# Sequence edits in a minibinder against a Gammaproteobacteria N-acetyltransferase domain-containing protein

The target is an N-acetyltransferase domain-containing protein from Gammaproteobacteria.

Target sequence: MSSEAFVMREATTRDIPRLLELEQILIQAERALNETMKPSDVKYYDFEALIEDESACLLVVEDKGVIIGSGLAQIKTSKPALSHDLHCYLDFMVVEDSYRGQGLNKKVIEHLMVWSQSKSVSDFYLSVYSDNAPAVRAYEKLGFRSNILEMKLNVKD

Starting binder: SPDRYTERDLEAFDGIRSAREFKRVVRNFAIRLVDLFGGEVPLDDGLAERFAAELAERYGEDVAARFRELFREVLVEPQFQLYLARR

In silico complex, binder last:
């Protein structure tokens, strides 16, 4: 077994400056998919709170000590109508461009699924922009299927 | 090093801000050992005690004592056990 593989580990507060950089990568990629995003001052996550939260797993991927990817799992209460009381919501899936195409997103998701299953939560949800065809295909290959489609309309005067 | 842990493993314990973060760092170390030993964790007290002794030198006995306690807890957590089973 090679000891030179990518390292996946839980984030700590020392990682927050780098997590903020990865967050901006995600935000910029999503601006191309959502024309209604603000041009600036967008923040998605409270990383300090996530690191303290026992119901969250914030994972980072390192190559030789440099964080180049991330993923987040959060255990959430399901709607009362559903047969599973809890579910795991997957989020913050970022891999730097030069590291894409190596199956890192799959490895991150698999690690997060193990974490969730260790807490007896086996129902997984995520959201992806419908126009992000590569991501949709990647999640379908992992076994995800479409569930609910969010639709929007702007009615201008 | 004959123990295979590195300077970076020790440095991860610097500046920890909370009990929960401390346990995450301990868990990261335990998982890293699984990866380094090909899924066979050296569960003897020798490696953990040598690591704890180095933590004591750098950060004090309180840090080392907490590491010893949390390392034992991590090894029996469902999260860690499932990780072992899936390797």

All structures and effects here are computed: each effect was called from a structure prediction model's confidence in the interface, and nothing was measured in a lab.

## D14E/N28F

The first mutant changes two binder residues. D14, in a loop, only just reaches the target's R14. N28, in helix 2, rests against the target's R9 and E10, and its side chain hydrogen-bonds to the backbone of E10. The mutant ranks far worse than the starting design, and the model no longer places it with confidence. Phenylalanine cannot make asparagine's side-chain hydrogen bond, which may contribute, but the two swaps are not separated.

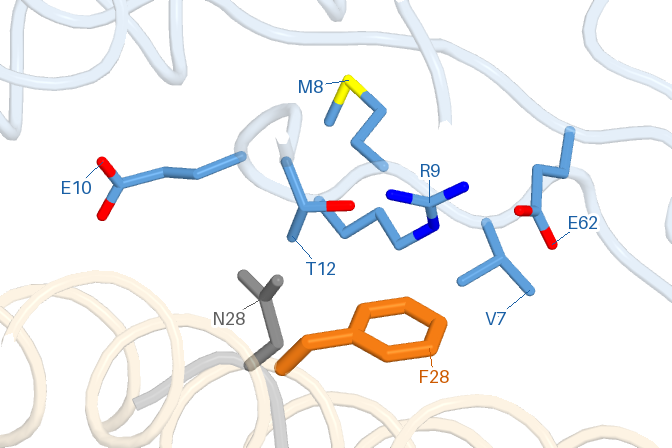
Close-up of N28F, with the old side chain gray, the new one orange and target residues including R9 and E10 blue. Throughout, dashed lines are the polar contacts of just the one model drawn; the text goes by what most predictions agree on, which may be fewer bonds.

## R86L

Binder residue R86, in helix 5, lies against the target's V114 and hydrogen-bonds to its Q117. Here leucine replaces it in the starting design. Predicted binding is far weaker, with no reliable placement of the binder. Leucine cannot keep the hydrogen bond to Q117, though losing that one contact hardly seems enough to explain so large a drop.

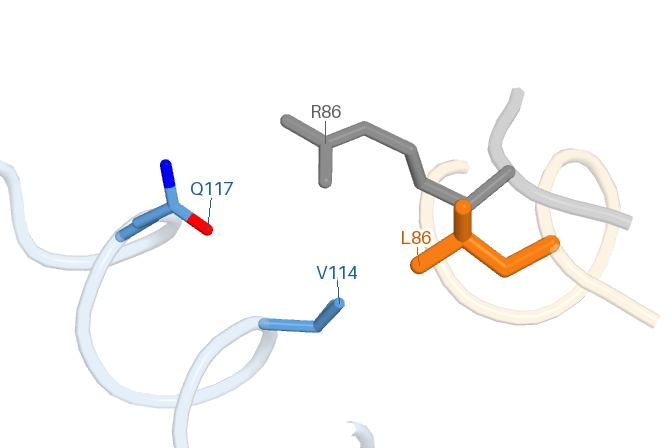
Close-up of R86L beside the target's V114 and Q117.

## E21R/D35Q

E21, in the binder's helix 2, touches the target's T12 and T13 and hydrogen-bonds to both the backbone and side chain of T13. D35, further along the helix, has no steady target contact. With both swapped, the mutant is a far poorer predicted binder than the starting design, and its pose is not trustworthy. Reversing the charge at position 21 is a plausible cause, though D35Q cannot be excluded.

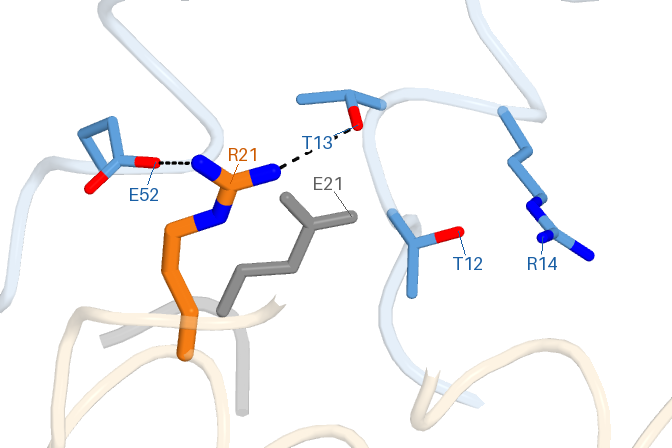
Close-up of E21R near the target's T12, T13, R14 and E52.

## R24I/R86L

This mutant combines R86L with a swap in helix 2. The binder's R24 packs against the target's E10, forms a salt bridge with it, and hydrogen-bonds through its side chain to the backbone of I51 and D53. The pair outperforms the starting design in silico, and both swaps are carried forward.

I24 still packs against E10, and L86 now rests on the target's H111. The binder's R20 gains a salt bridge with E10 and side-chain hydrogen bonds to the backbone of I51 and D53, so it may take over the polar work of R24. Some contacts of R17, R20 and N28 are lost. R86L does badly alone, so its effect appears to depend on its partner.

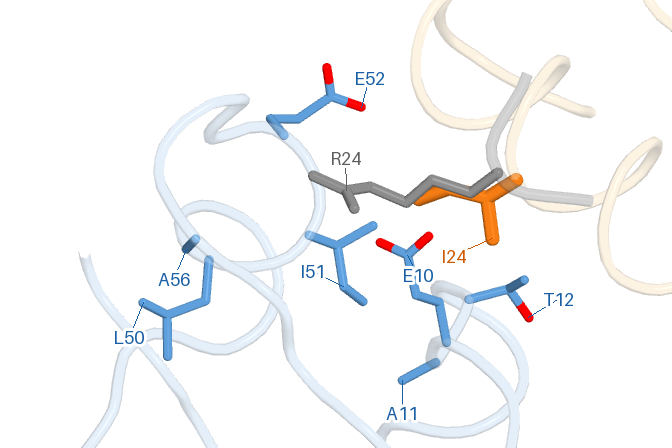
Close-up of R24I near target residues including E10, I51 and E52.

## R27E/Y83D

In the working design, the binder's R27 forms a salt bridge with the target's E10 from helix 2, while Y83 packs against the target's H111 from helix 5. Replacing both with acids makes the mutant rank worse. E27 now sits close to E10, where like charges probably repel. D83 still touches H111. Nearby, the binder's Q79 loses E10 and W115 and gains a hydrogen bond to S118. The pair does not show how much each swap costs.

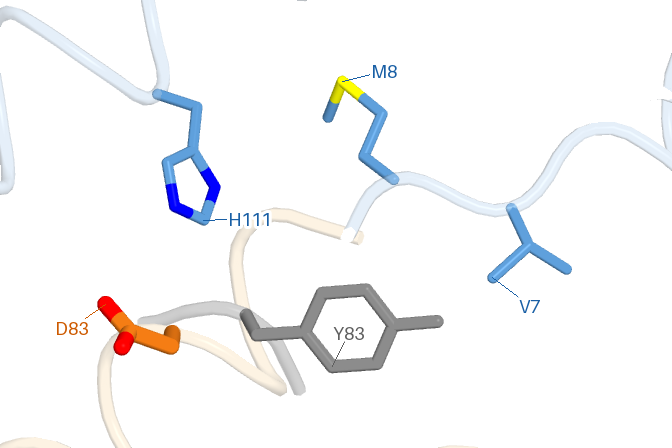
Close-up of Y83D near the target's V7, M8 and H111.

## R27D

Position 27 is now tested alone, with aspartate replacing the arginine that pairs with the target's E10. Predicted affinity decreases relative to the working design. D27 brings a negative charge close to E10, and the binder's R20 and Q79 each lose a hydrogen bond, to the backbone of D53 and to E10 respectively. Repulsion between the two acids is the likely reason.

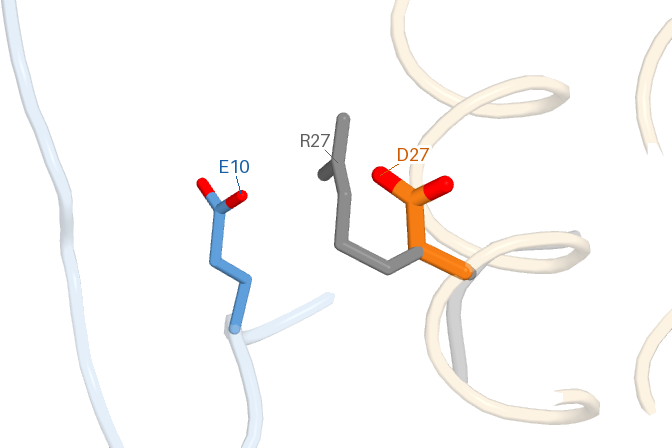
Close-up of R27D beside the target's E10.

## R20Q

The binder's R20, in helix 2, is richly connected: a salt bridge with the target's E10, side-chain hydrogen bonds to the backbone of I51, D53 and A56, and packing on E52, D53 and E54. With glutamine there, the mutant ranks about level with the working design, which stays unchanged. Q20 keeps only its packing on E52, while the binder's R27 now packs on E10. The contacts do not explain why so much can be lost at so little predicted cost.

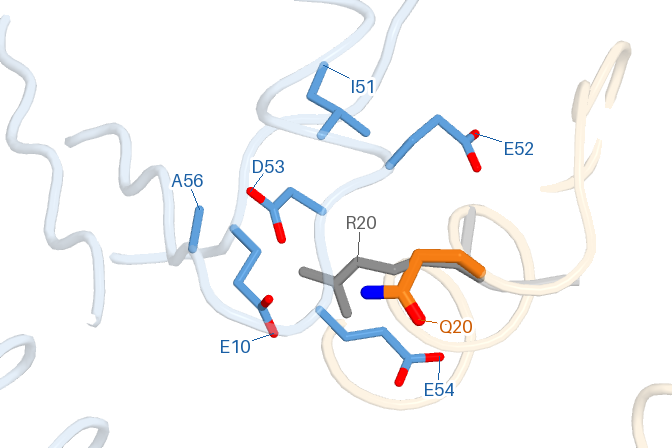
Close-up of R20Q near target residues including E10, E52, D53 and E54.

## I24R/Q79A

One swap returns arginine to position 24, where isoleucine packs on the target's E10. The other shortens Q79, in helix 5, which hydrogen-bonds to E10 and packs on W115. The mutant falls far behind the working design, and no dependable pose emerges. Alanine is too small and nonpolar to replace glutamine's contacts, which may matter here, but the swaps cannot be told apart.

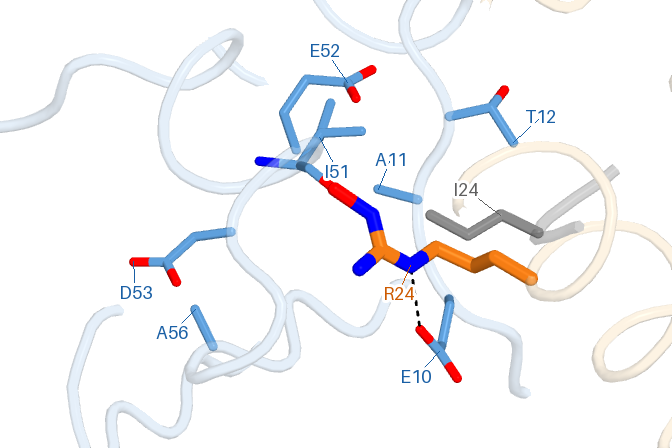
Close-up of I24R near target residues including E10, I51 and D53.

## R17K/I31T

The binder's R17, in a loop, forms a salt bridge with the target's E48. I31, in helix 2, packs against the target's R9. Once both are swapped, predicted binding is stronger, and the pair joins the working design.

The contacts offer no ready explanation. K17 has no steady target contact, T31 only just approaches M8, and the binder's R20 loses its salt bridge with E10. Which swap helps is also unknown.

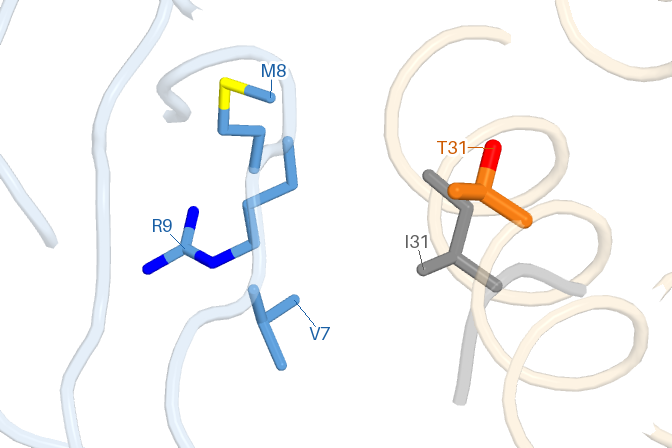
Close-up of I31T near the target's V7, M8 and R9.

## E21S/R27N

Two helix 2 residues change together. The binder's E21 still packs on the target's T12 and T13 and hydrogen-bonds to T13, despite lying close to the like-charged E52. R27 packs on E10 and forms a salt bridge with it. The mutant is a much poorer predicted binder than the working design, with no confident placement. Serine is shorter than glutamate and asparagine lacks arginine's charge, so either swap could be responsible.

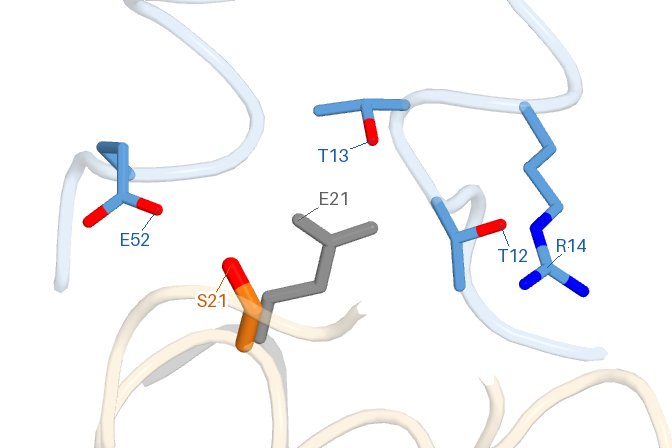
Close-up of E21S, laid onto the earlier design's pose, near the target's T12, T13, R14 and E52.

## A19E

A19, at the binder's helix 2, has no steady contact with the target. Glutamate in its place leaves the predicted ranking essentially unchanged, and the working design stays as it is. E19 makes no steady contact either, which fits a position that plays little direct part in the interface.

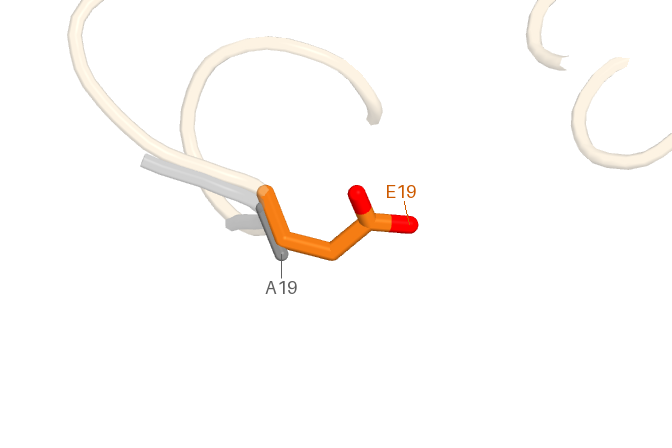
Close-up of A19E, with no target residue close enough to be drawn.

## R8M/R20E

The binder's R8, in helix 1, forms a salt bridge with the target's E62, though the like-charged R9 is also near. R20 hydrogen-bonds through its side chain to the backbone of I51, E52, D53 and A56, and packs on E52, D53 and E54. With both swapped, the mutant underperforms the working design in silico. M8 has no steady contact, while E20 keeps E52 but sits near the like-charged E54. The binder's N28 gains packing on E10. Lost or unfavorable charge pairing is a likely cause, shared in unknown proportion.

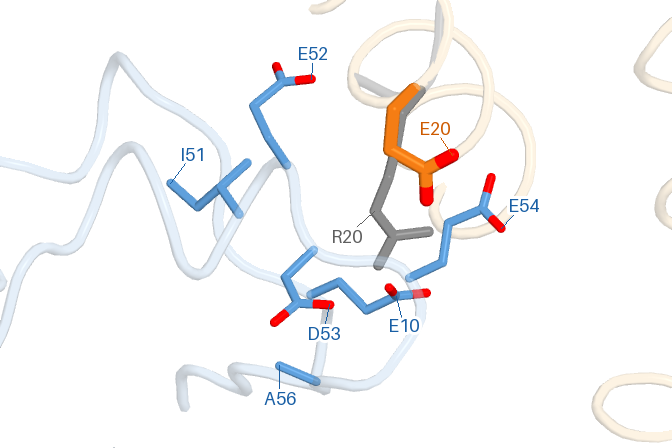
Close-up of R20E near target residues including E52, D53 and E54.

## L82G

The binder's L82, in helix 5, packs on the target's V114 and S118. Glycine removes that side chain, and the mutant ranks better than the working design, so the swap is kept. G82 itself only just nears V114, but the binder's P78 now packs on S118 and Y83 on V114. The smaller residue may make room for these neighbors.

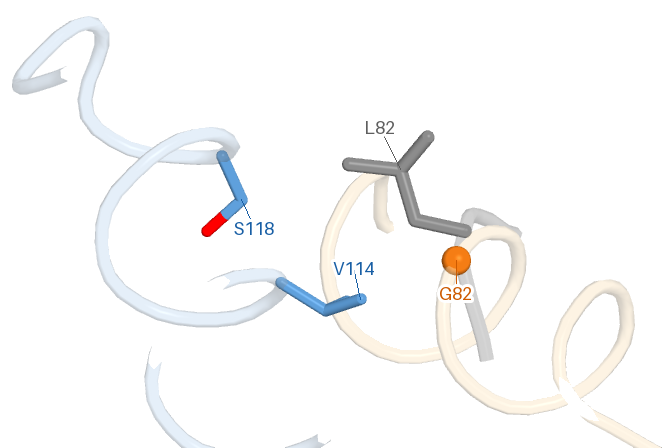
Close-up of L82G near the target's V114 and S118.

## Y83E

With G82 in place, the binder's Y83 packs on both H111 and V114 of the target. Swapping it for glutamate makes predicted affinity drop sharply against the working design. E83 has no steady target contact, and packing is also lost between the binder's R20 and D53, R27 and E10, and Q79 and W115. The loss of a large aromatic side chain probably matters most.

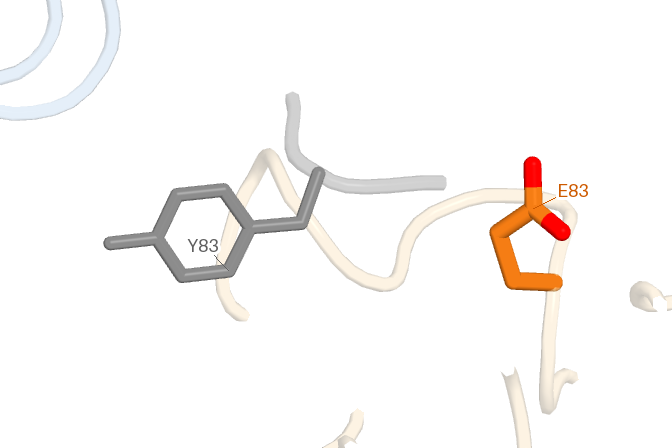
Close-up of Y83E, with the old binder laid onto the new pose and no target residue close enough to be drawn.

## R27F/N28Q

The binder's R27 packs on and forms a salt bridge with the target's E10. Its neighbor N28 packs on R9 and hydrogen-bonds through its side chain to the backbone of E10. Changed together, they give a mutant that ranks far below the working design, without a credible pose. Phenylalanine carries no charge to pair with E10, a plausible cause, but N28Q may contribute too.

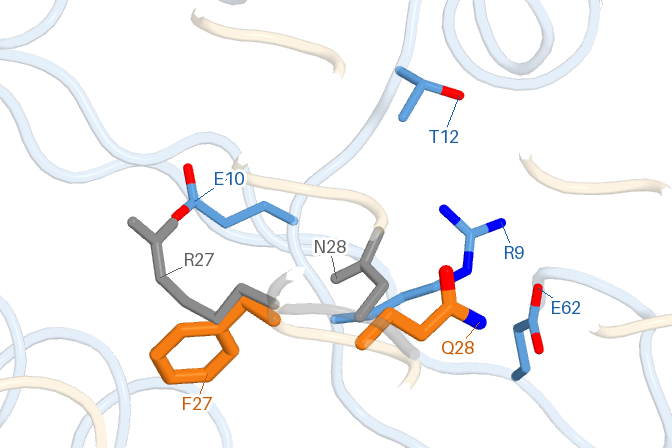
Close-up of N28Q and R27F near the target's R9, E10, T12 and E62.

## E21Y

Tyrosine now replaces E21 alone, the binder residue that packs on the target's T12 and T13 and hydrogen-bonds to T13. Predicted binding is far weaker than for the working design, and the pose is lost. Tyrosine is bulkier and lacks glutamate's charge, so it may not fit the same role.

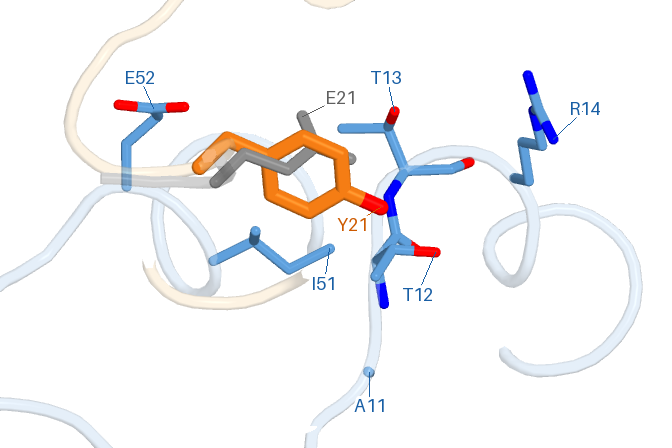
Close-up of E21Y, laid onto the earlier design's pose, near target residues including T12, T13 and E52.

## E11L/R20L

The binder's E11, in helix 1, hydrogen-bonds to the target's R14 through its backbone. R20 forms a salt bridge with E54, hydrogen-bonds through its side chain to the backbone of I51, D53 and A56, and packs on E52, D53 and E54. With leucine at both positions, the mutant ranks far worse than the working design and has no reliable pose. Leucine cannot make R20's polar contacts, a likely factor, though E11L is not ruled out.

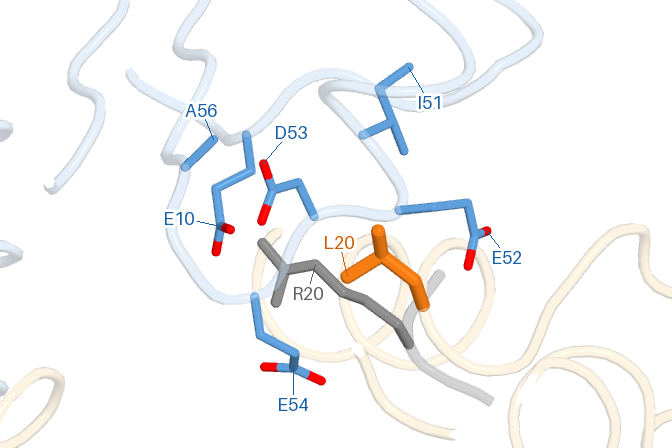
Close-up of R20L, laid onto the earlier design's pose, near target residues including I51, D53, E54 and A56.

## I24S/P78Y

The binder's I24 packs on the target's E10, and P78, in helix 5, packs on S118. The mutant with serine and tyrosine in their places is a far poorer predicted binder than the working design, again without a confident pose. Serine offers less nonpolar surface and tyrosine is much larger than proline. Either change could be to blame.

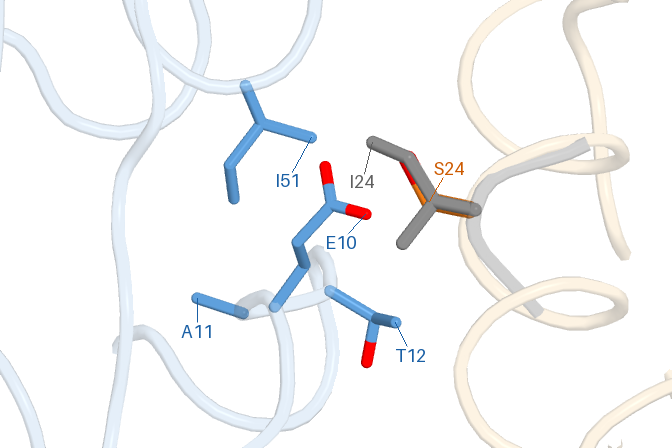
Close-up of I24S, laid onto the earlier design's pose, near the target's E10, A11, T12 and I51.

## The best design

The best design overall is the one completed by L82G. It carries R17K/R24I/I31T/L82G/R86L and ranks far better than the starting design, with a confident predicted interface.

Final binder: SPDRYTERDLEAFDGIKSAREFKIVVRNFATRLVDLFGGEVPLDDGLAERFAAELAERYGEDVAARFRELFREVLVEPQFQGYLALR

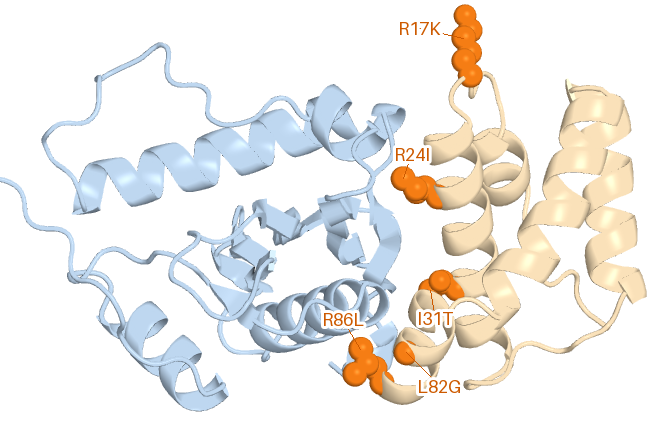
The whole final complex, with the target pale blue, the binder pale orange and the side chains that differ from the start shown as orange spheres.

## What this target wants from a binder

The predictions favor a helix 2 that answers the target's acidic patch. At binder position 27, they favor a positive charge facing E10: aspartate alone ranks worse, and the other replacements also fail, though in company. At position 21, they favor glutamate against T12 and T13. Tyrosine alone fails badly there, and arginine and serine do so alongside other swaps.

Position 20 seems to want a polar, non-acidic side chain near E52, D53 and E54. Glutamine matches arginine, while glutamate and leucine fare worse in pairs that leave some doubt. Asparagine at 28 and isoleucine at 24 look worth keeping, but no single swap tests either.

On helix 5, the predictions favor an aromatic residue at 83 against H111 and V114, and a small one at 82. Glutamine at 79 and proline at 78 are sensible to retain, on less certain evidence. Leucine at 86 depends on context: it fails in the starting design but belongs to the best one, where it packs on E110, H111 and V114.

What to avoid, above all, is an acid facing E10. Contact counting also has limits: R17K/I31T ranks better while losing contacts, and R20Q loses many at no clear predicted cost.